Engineer: A tryptophan lies on a strand at our site on the target, a lipocalin-like domain-containing protein from Flavobenchmark. The binder is an antibody Fv.

Target sequence: MNSEELNLNIIAFFETIQKYYGCKTEITEGLYSDIEDLDANLTTWNLSEFEFTRSAYRTNGKRFMFEGNGMYYEISGERIIEFKQPGRNKFEFIEQYSETVFRITKIRFHYKY

Starting design: VH: QVQLQESGPGLVKPSETLSLTCTVSGFLLPLYEFHWVRQAPGKGLEWLGVIDLLRDTAYNTPFTSRLTISVDTSKNQFSLKLSSVTAADTAVYYCARSFVYSMNHWGQGTLVTVSS VL: EIVLTQSPDFQSVTPKEKVTITCRASQSVRKYLHWYQQKPDQSPKLLIKHASTLVSGIPSRFSGSGSGTDFTLTINSLEAEDAATYYCQQSLTDPQTFGQGTKLEIK

Folding the sequences together gives this model.
Amino acid sequence: MNSEELNLNIIAFFETIQKYYGCKTEITEGLYSDIEDLDANLTTWNLSEFEFTRSAYRTNGKRFMFEGNGMYYEISGERIIEFKQPGRNKFEFIEQYSETVFRITKIRFHYKY
Amino acid sequence: QVQLQESGPGLVKPSETLSLTCTVSGFLLPLYEFHWVRQAPGKGLEWLGVIDLLRDTAYNTPFTSRLTISVDTSKNQFSLKLSSVTAADTAVYYCARSFVYSMNHWGQGTLVTVSS
Amino acid sequence: EIVLTQSPDFQSVTPKEKVTITCRASQSVRKYLHWYQQKPDQSPKLLIKHASTLVSGIPSRFSGSGSGTDFTLTINSLEAEDAATYYCQQSLTDPQTFGQGTKLEIK
């Protein structure tokens, strides 16, 4: 997928994301540098759970933002190299910060009625 | 050196539950996903399902009513239970670990035969 | 569900020849297509990830190409140890799926 096609897919996702407002949301965040296998000494991880209440895409600064009770999470649109929907209510992003530094974001929305 | 090892009974009677455990050496990192894949004698690979450390699962469609995959992080283990087995469930069962969407580590496999 | 269809099902090959195996997906899997080698009585072994990335430790005679729906695994100058069954697998969406396999034998 070229970068323009990738951006269109991400924008389309964020245009419909408000249907998840109020969902219990889980985010797994990982910073890593080796795509062959994870080296625990070269990685850090964060696991969080919150009620998703607001999102934004800011074309100035190219930021994707997720907000909930006590939670603020941003993804850098300029650095996204992968966007994937592995299943319903499951979304994943990979950002590249340098030749060797990557951040993965796994988002799971748990649907409310 | 990551090693995955399947264990469990090699013989299961029809209508009973097949129960297998995969023991993983090394750290269970949050981005790893753990898969069960089986292969009937002389046949191809069949994906059964996946679990992550948040216990989020996905199962192959024919198995959604019979299959449970679980993880016990205190023991570095994940498990498969397949209920109501028949002879069609006779296969070599593999556990595998994926990172960034490819299964880069596999156990050696264990043969499970479903027979009276 | 995304169906992966490999071709051929079976091929008898002479050492040092070039071998091409194809995988066609019923809908786009973008680059989330992986190739595995399975020798008799062994576990599958990952060869190529994300359509074209050669896994560390795999001989350079193996290569992969394609995106979307049409993918190819190539073995340049086949060696006797390459006699195995080869599978493609998609990881774009669950349920993940494998192709039916391509068996290579040495003449």
């Amino acid at each position: 997928m070229n970068s323009e096609e990738l951006n269109l897919n991400i924008i389309a996702f964020f245009e419909t994301i408000q249907k998840y407002y109020g969902c219990k949301t889980e985010i797994t965040e990982g910073l890593y540098s080796d795509i062959e296998d994870l080296d625990a000494n070269l990685t850090t991880w964060n696991l969080s759970e919150f009620e998703f209440t607001r999102s934004a895409y800011r074309t100035n600064g190219k930021r994707f933002m997720f907000e909930g009770n006590g939670m603020y999470y941003e993804i850098s649109g300029e650095r996204i190299i992968e966007f994937k929907q592995p299943g319903r209510n499951k979304f994943e992003f990979i950002e590249q910060y340098s030749e060797t530094v990557f951040r993965i974001t796994k988002i799971r929305f748990h649907y409310k009625y | 050196q990551v090693q995955l090892q399947e264990s469990g009974p090699g013989l299961v009677k029809p209508s009973e539950t097949l129960s297998l455990t995969c023991t993983v050496s090394g750290f269970l990192l949050p981005l790893y996903e753990f898969h069960w894949v089986r292969q009937a004698p002389g046949k191809g690979l069949e994906w059964l399902g996946v679990i992550d450390l948040l216990r989020d699962t996905a199962y192959n469609t024919p198995f959604t009513s019979r299959l449970t995959i679980s993880v016990d992080t205190s023991k570095n283990q994940f498990s498969l239970k397949l209920s109501s087995v028949t002879a069609a469930d006779t296969a070599v069962y593999y556990c595998a670990r994926s990172f960034v969407y490819s299964m880069n580590h596999w156990g050696q496999g264990t043969l499970v035969t479903v027979s009276s | 569900e995304i169906v992966l269809t490999q071709s051929p099902d079976f091929q008898s090959v002479t050492p040092k020849e070039k071998v091409t195996i194809t995988c066609r997906a019923s809908q786009s899997v973008r680059k989330y297509l992986h190739w595995y080698q399975q020798k008799p009585d062994q576990s599958p072994k990952l060869l190529i990830k994300h359509a074209s990335t050669l896994v560390s430790g795999i001989p350079s005679r193996f290569s992969g190409s394609g995106s979307g729906t049409d993918f190819t695994l190539t073995i340049n100058s086949l060696e006797a140890e390459d006699a195995a069954t080869y599978y493609c697998q998609q990881s774009l969406t669950d349920p993940q799926t494998f192709g039916q396999g391509t068996k290579l034998e040495i003449k």

Analyst: That is Trp45, and the site also offers Leu38, Ile104 and many charged side chains. Target residues take no prefix, H: and L: mark the antibody's heavy and light chains, and numbering is sequential along each chain. All structures and changes in binding here are computed, not measured.

Engineer: The starting design is the current lead. What does H:F27M + L:K31D do?

Analyst: H:Phe27 in CDR-H1 rests on Ala40, and L:Lys31 in CDR-L1 forms a salt bridge with Glu82. The variant is predicted to bind worse, and its placement is uncertain. An aspartate facing Glu82 probably brings repulsion, though the methionine may contribute.

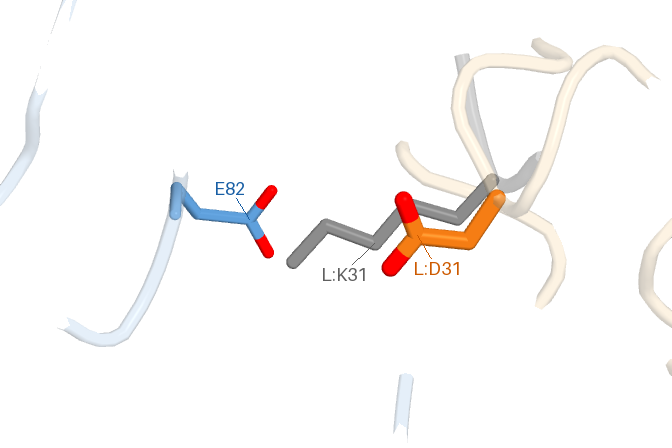
L:K31D beside Glu82, with the old side chain gray, the new one orange and target residues blue. These views use one predicted model apiece and draw its polar contacts as dashes; the description keeps to bonds found in a majority of the models.

Engineer: How about H:L54F + H:V100W?

Analyst: H:Leu54 in CDR-H2 touches Leu47, while H:Val100 in CDR-H3 only grazes Tyr32 and Ile94. Computed binding goes up, making this the current lead. H:Phe54 keeps the Leu47 contact, and H:Trp100 spreads across Glu82, Lys84, Glu92, Phe93, Ile94 and Ile104. The indole plausibly fills space that valine leaves empty, outweighing a lost salt bridge between L:Lys49 and Glu36, but neither edit is tested alone.

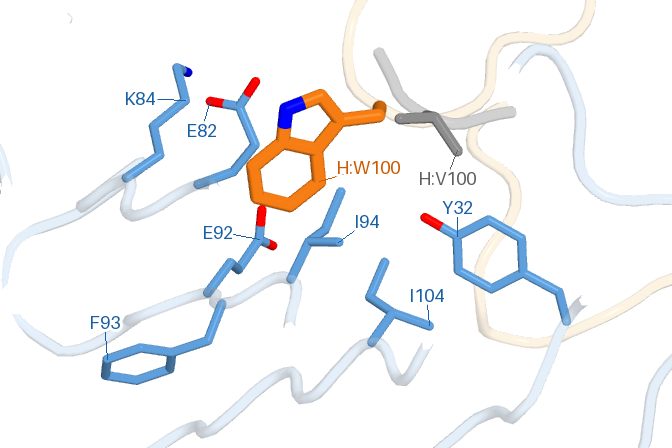
H:V100W among Tyr32, Glu82, Lys84, Glu92, Phe93, Ile94 and Ile104.

Engineer: And H:Y32H + L:S56D?

Analyst: H:Tyr32 lies against Leu38 and hydrogen-bonds to the backbone of Leu38 and Ala40. In CDR-L2, the backbone of L:Ser56 bonds to Glu36. Predicted affinity is far lower, with no reliable pose. Histidine may be too short to replace tyrosine's bonds, and aspartate may repel Glu36.

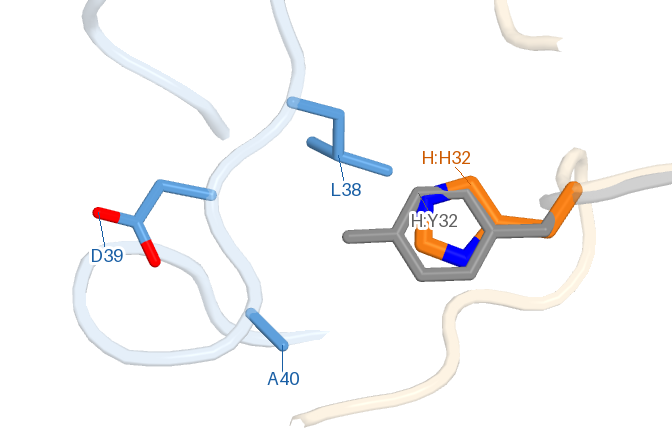
H:Y32H near Leu38, Asp39 and Ala40, with the variant laid onto the earlier design's pose.

Engineer: What happens with H:P30W + H:H105K?

Analyst: H:Pro30 sits against Thr28 and Trp45, and H:His105 in CDR-H3 hydrogen-bonds to Asp37. The pair is predicted to be neutral, so the current lead stays. The tryptophan touches Trp45 but loses Thr28, and the lysine hardly reaches Asp37. Neither the added bulk nor the charge seems to find a new partner.

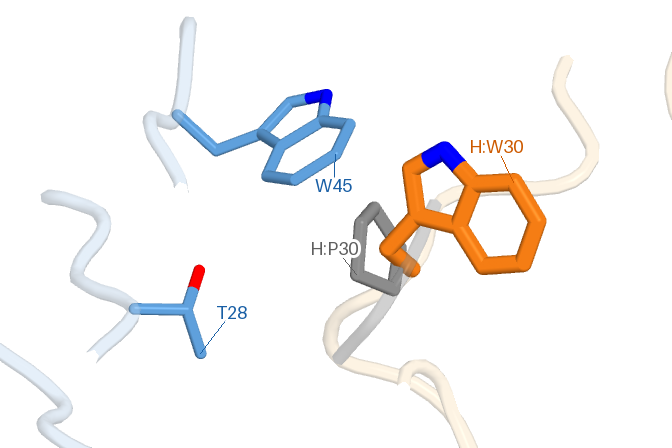
H:P30W beside Thr28 and Trp45.

Engineer: Within CDR-H3, what about H:R97T + H:W100R?

Analyst: H:Arg97 only brushes Asp37 and Leu38 in the current lead, while H:Trp100 covers the patch around Ile94. This is a poorer predicted binder. Threonine makes no lasting contact, while H:Arg100 forms salt bridges with Glu36 and Glu82 and touches Ile35 and Ile94. Charge pairs must pay for shedding water, so they may not make up for the indole's broad packing.

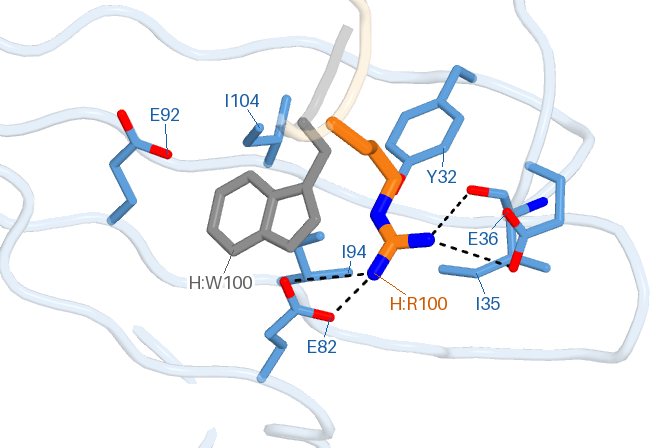
H:W100R among Ile35, Glu36, Glu82, Glu92, Ile94 and Ile104.

Engineer: On the light chain, how does L:Y32T + L:L54I fare?

Analyst: L:Tyr32 leans on Lys84, and L:Leu54 skims Glu36. Computed binding goes down. Isoleucine skims Glu36 much as before, but threonine loses Lys84, and the salt bridge from L:Lys31 to Glu82 disappears. The likelier cost is losing the ring that lies along the target lysine.

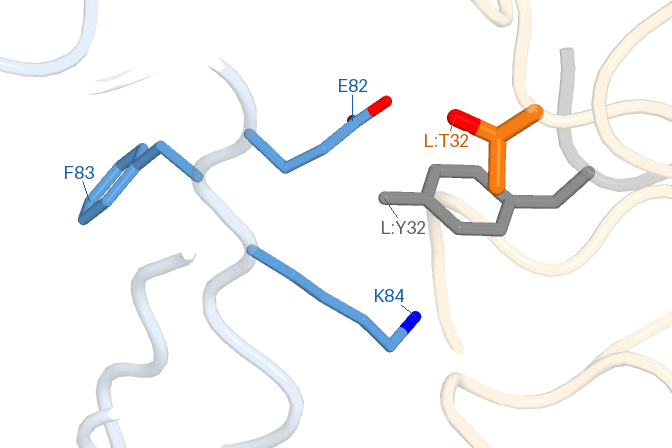
L:Y32T near Glu82, Phe83 and Lys84.

Engineer: What of H:L29F + H:L31T in CDR-H1?

Analyst: H:Leu29 touches Leu38, Ala40 and Trp45, and H:Leu31 nestles among Thr28, Leu38, Ile104 and Lys106. The pair is predicted to be deleterious. H:Phe29 trades Leu38 for Thr43. H:Thr31 keeps Ile104 and hydrogen-bonds to the target's Tyr32, but lets go of the rest. A small polar residue probably covers this largely nonpolar surface poorly, though both edits give up Leu38.

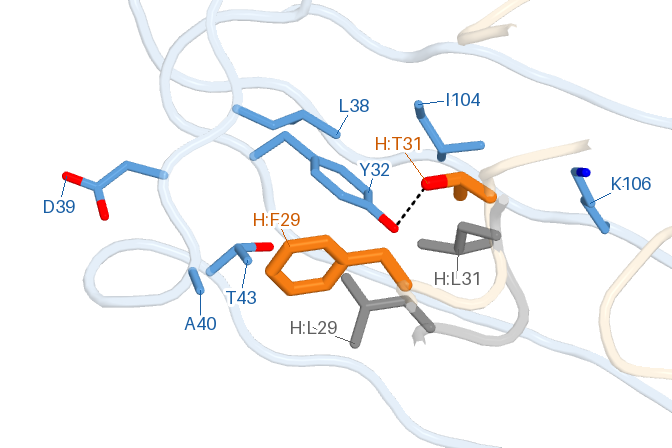
H:L29F + H:L31T near Tyr32, Leu38, Ala40, Thr43, Ile104 and Lys106.

Engineer: And H:L31F + H:L53Q?

Analyst: H:Leu31 starts from those same contacts, while H:Leu53 in CDR-H2 has no settled partner. The variant is predicted to bind better and becomes the current lead. H:Phe31 spans Thr28, Glu29, Gly30, Leu38, Trp45 and Ile104, whereas H:Gln53 just reaches Thr28 and Lys106. Since Gly30 has no side chain, it likely leaves room for a flat ring against the strand. The glutamine's share is unresolved.

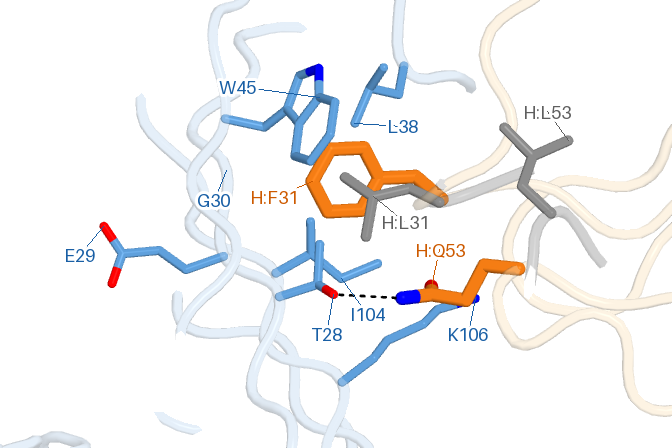
H:L31F + H:L53Q among Thr28, Glu29, Gly30, Leu38, Trp45, Ile104 and Lys106.

Engineer: What comes of H:F54P + H:D56N + H:N104G?

Analyst: H:Phe54 now lies against Glu26, Lys90, Lys106 and Arg108. H:Asp56 forms salt bridges with Lys90 and Arg108, and H:Asn104 hydrogen-bonds to Asp37. Predicted affinity is lower. H:Pro54 and H:Asn56 keep only glancing contacts, and glycine loses Asp37. This basic patch appears to suit a ring and a negative charge, although the losses cannot be separated.

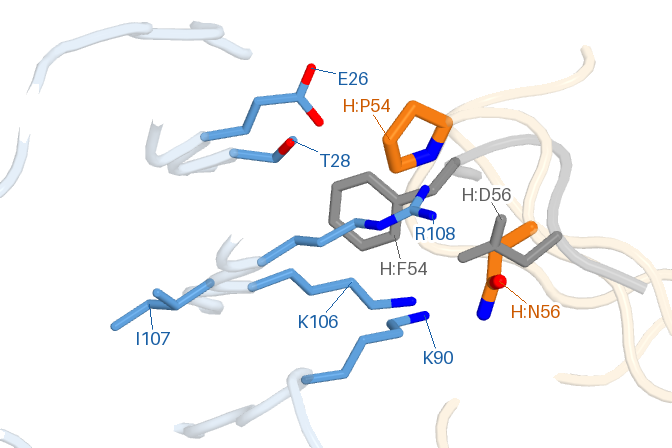
H:F54P + H:D56N near Glu26, Lys90, Lys106 and Arg108.

Engineer: How about H:F99K + H:Y101F + L:V55F?

Analyst: H:Phe99 contacts Tyr32, Asp37, Leu38 and Ile104. H:Tyr101 rests on Lys84 and Glu92, hydrogen-bonding to the latter, and L:Val55 grazes Glu36. This is a far poorer predicted binder, with no dependable placement. Putting lysine among nonpolar groups and removing the hydroxyl that serves Glu92 are both plausible causes.

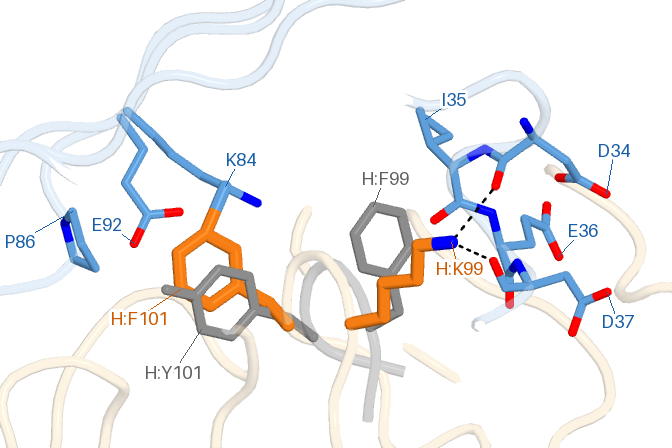
H:F99K + H:Y101F near Ile35, Glu36, Asp37, Lys84, Pro86 and Glu92.

Engineer: What does H:F31L + H:Y101I give?

Analyst: H:Phe31 covers the surface around Gly30 and Trp45, and H:Tyr101 holds Lys84 and Glu92. Computed binding goes down sharply, and the pose is too uncertain to read contacts from. Earlier leads dock with H:Leu31, so suspicion falls mainly on losing the tyrosine's ring and hydroxyl.

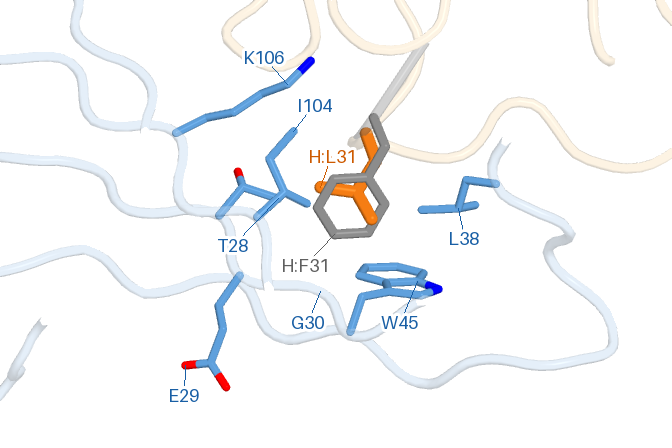
H:F31L among Thr28, Glu29, Gly30, Leu38, Trp45, Ile104 and Lys106.

Engineer: And H:F31L + H:Q53V + H:W100V?

Analyst: H:Phe31 and H:Trp100 occupy the patches around Trp45 and Ile94, with H:Gln53 lightly touching Thr28 and Lys106. The variant is predicted to bind worse. Leucine keeps Leu38 and Trp45 but leaves the Gly30 strand, H:Val53 finds no partner, and H:Val100 reaches only Tyr32. That fits the idea that both patches need large side chains.

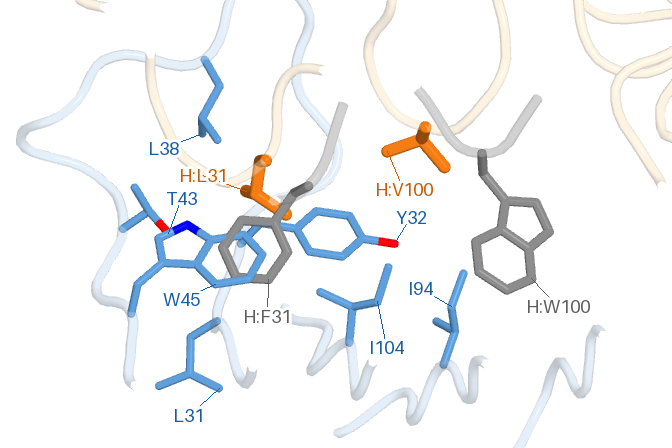
H:F31L + H:W100V near Tyr32, Leu38, Trp45, Ile94 and Ile104.

Engineer: What about H:F31Y + H:W100F?

Analyst: The old rings cover those same patches, and both touch Ile104. Predicted affinity is much lower. H:Tyr31 retains the packing and adds hydrogen bonds to the backbone of Glu29, Thr44 and Trp45, while H:Phe100 loses Glu92, Phe93 and Ile104. The smaller ring or the cost of burying a hydroxyl could be responsible, but the contacts do not explain so large a drop.

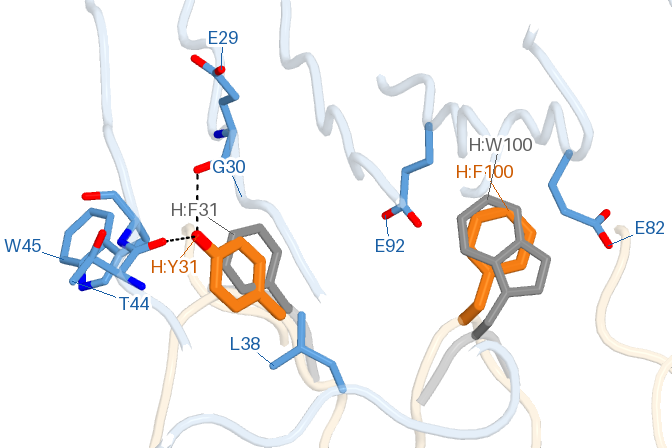
H:F31Y + H:W100F near Glu29, Gly30, Thr44, Trp45, Glu82 and Glu92.

Engineer: How does H:F99K + L:S91E fare?

Analyst: H:Phe99 sits among Tyr32, Asp37, Leu38 and Ile104, and L:Ser91 in CDR-L3 brushes Lys84. The pair is predicted to be strongly deleterious, and no trustworthy pose emerges. Each new charge has an opposite one nearby, but burying them probably costs more than pairing returns. H:F99K is again a suspect, though it never appears alone.

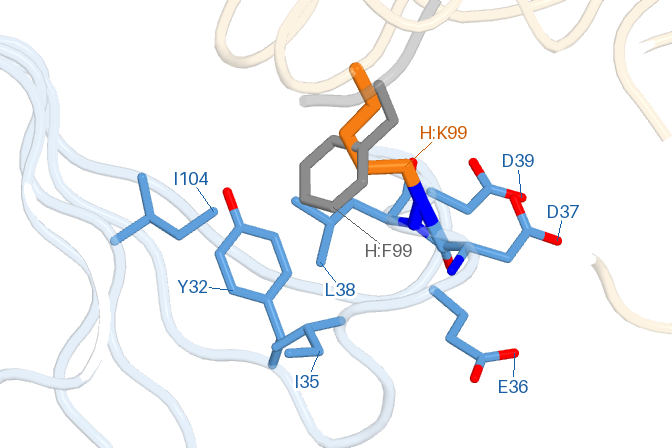
H:F99K near Tyr32, Ile35, Asp37, Leu38 and Ile104.

Engineer: What happens with H:G26A + L:L92R?

Analyst: H:Gly26 skims Ala40, and the backbone of L:Leu92 hydrogen-bonds to Lys84. Computed binding goes down. Alanine changes little at Ala40, but L:Arg92 loses the bond to Lys84, perhaps because the positive charges repel.

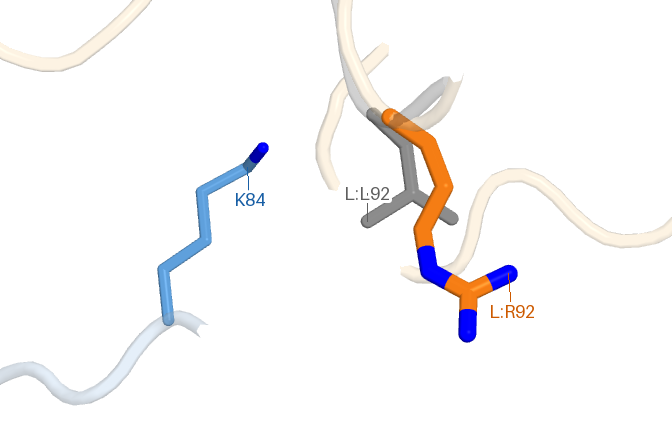
L:L92R beside Lys84.

Engineer: And H:F99L + L:K49R?

Analyst: H:Phe99 again starts against Tyr32, Asp37, Leu38 and Ile104, while the framework residue L:Lys49 touches Glu36 and bonds to its backbone. The variant is predicted to bind far worse. Arginine gains a salt bridge with Glu36, but leucine touches only Ile35 and Ile104. H:Trp100 also loses Ile104, and H:Asn104 loses Asp37. The phenyl ring may seat CDR-H3 in a way leucine cannot, though arginine could also shift the loop.

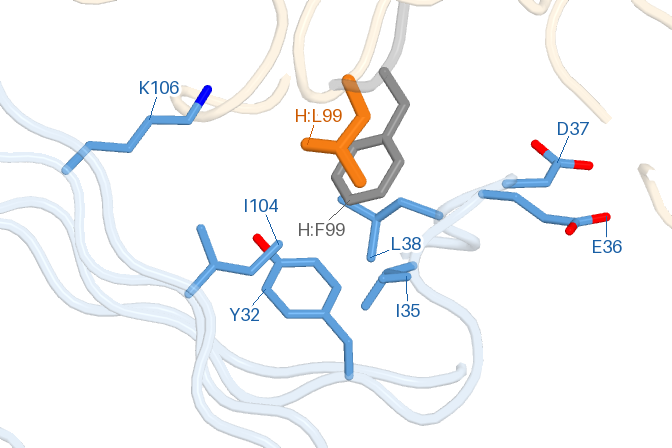
H:F99L near Tyr32, Ile35, Glu36, Asp37, Leu38 and Ile104.

Engineer: What does H:A58S + L:K31H + L:P95L do?

Analyst: In the current lead, none of H:Ala58, L:Lys31 and L:Pro95 holds a persistent target contact. This is a better predicted binder, and its edits are carried forward. H:Ser58 and L:Leu95 stay off the target, while L:His31 hydrogen-bonds to Glu82. L:Tyr32 also gains a bond to Glu82, and L:Asp94 a backbone bond to Pro86, although L:Leu92 loses its bond to Lys84. The histidine may help directly, and replacing proline may let CDR-L3 settle differently.

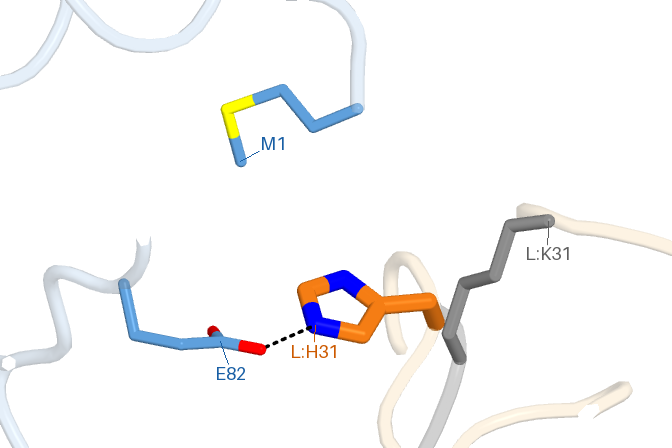
L:K31H near Met1 and Glu82.

Engineer: Which design is best overall?

Analyst: That one, which carries H:L31F + H:L53Q + H:L54F + H:A58S + H:V100W + L:K31H + L:P95L. It is predicted to bind far better than the start, with a confidently modelled interface.

Final design: VH: QVQLQESGPGLVKPSETLSLTCTVSGFLLPFYEFHWVRQAPGKGLEWLGVIDQFRDTSYNTPFTSRLTISVDTSKNQFSLKLSSVTAADTAVYYCARSFWYSMNHWGQGTLVTVSS VL: EIVLTQSPDFQSVTPKEKVTITCRASQSVRHYLHWYQQKPDQSPKLLIKHASTLVSGIPSRFSGSGSGTDFTLTINSLEAEDAATYYCQQSLTDLQTFGQGTKLEIK

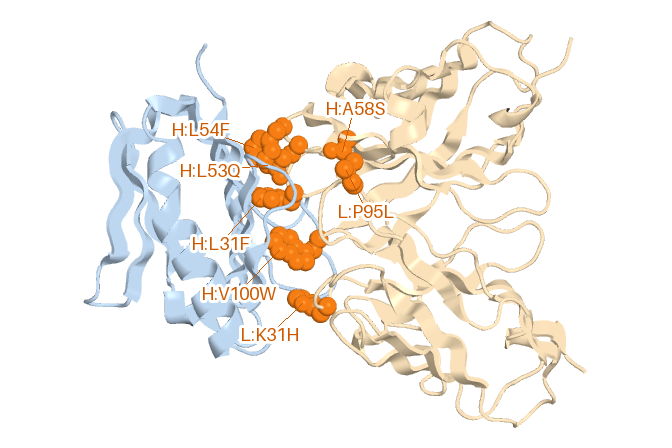
The whole final complex, with the target pale blue, the binder pale orange and side chains that differ from the start as orange spheres.

Engineer: So what does this target want from a binder?

Analyst: The predictions favor heavy-chain aromatics fitted to particular patches: H:Phe31 by Gly30 and Trp45, H:Phe99 by Leu38 and Ile104, H:Trp100 over Ile94, and H:Phe54 along Lys106 and Arg108. They favor tyrosine where a ring can both pack and hydrogen-bond, as with H:Tyr32 at the Leu38 loop, H:Tyr101 at Glu92, and L:Tyr32 at Lys84 and Glu82. Around these, they favor an acidic H:Asp56 facing Lys90 and Arg108, and a hydrogen-bond donor such as L:His31 facing Glu82.

Because the edits come in groups, each preference is an inference. Still, the predictions argue against shrinking those rings, putting positive charges in place of H:Phe99 or H:Trp100, and setting like charges beside Glu36, Glu82 or Lys84. Even swaps between aromatics can lower computed binding, and added salt bridges or hydrogen bonds do not appear to repay lost aromatic packing.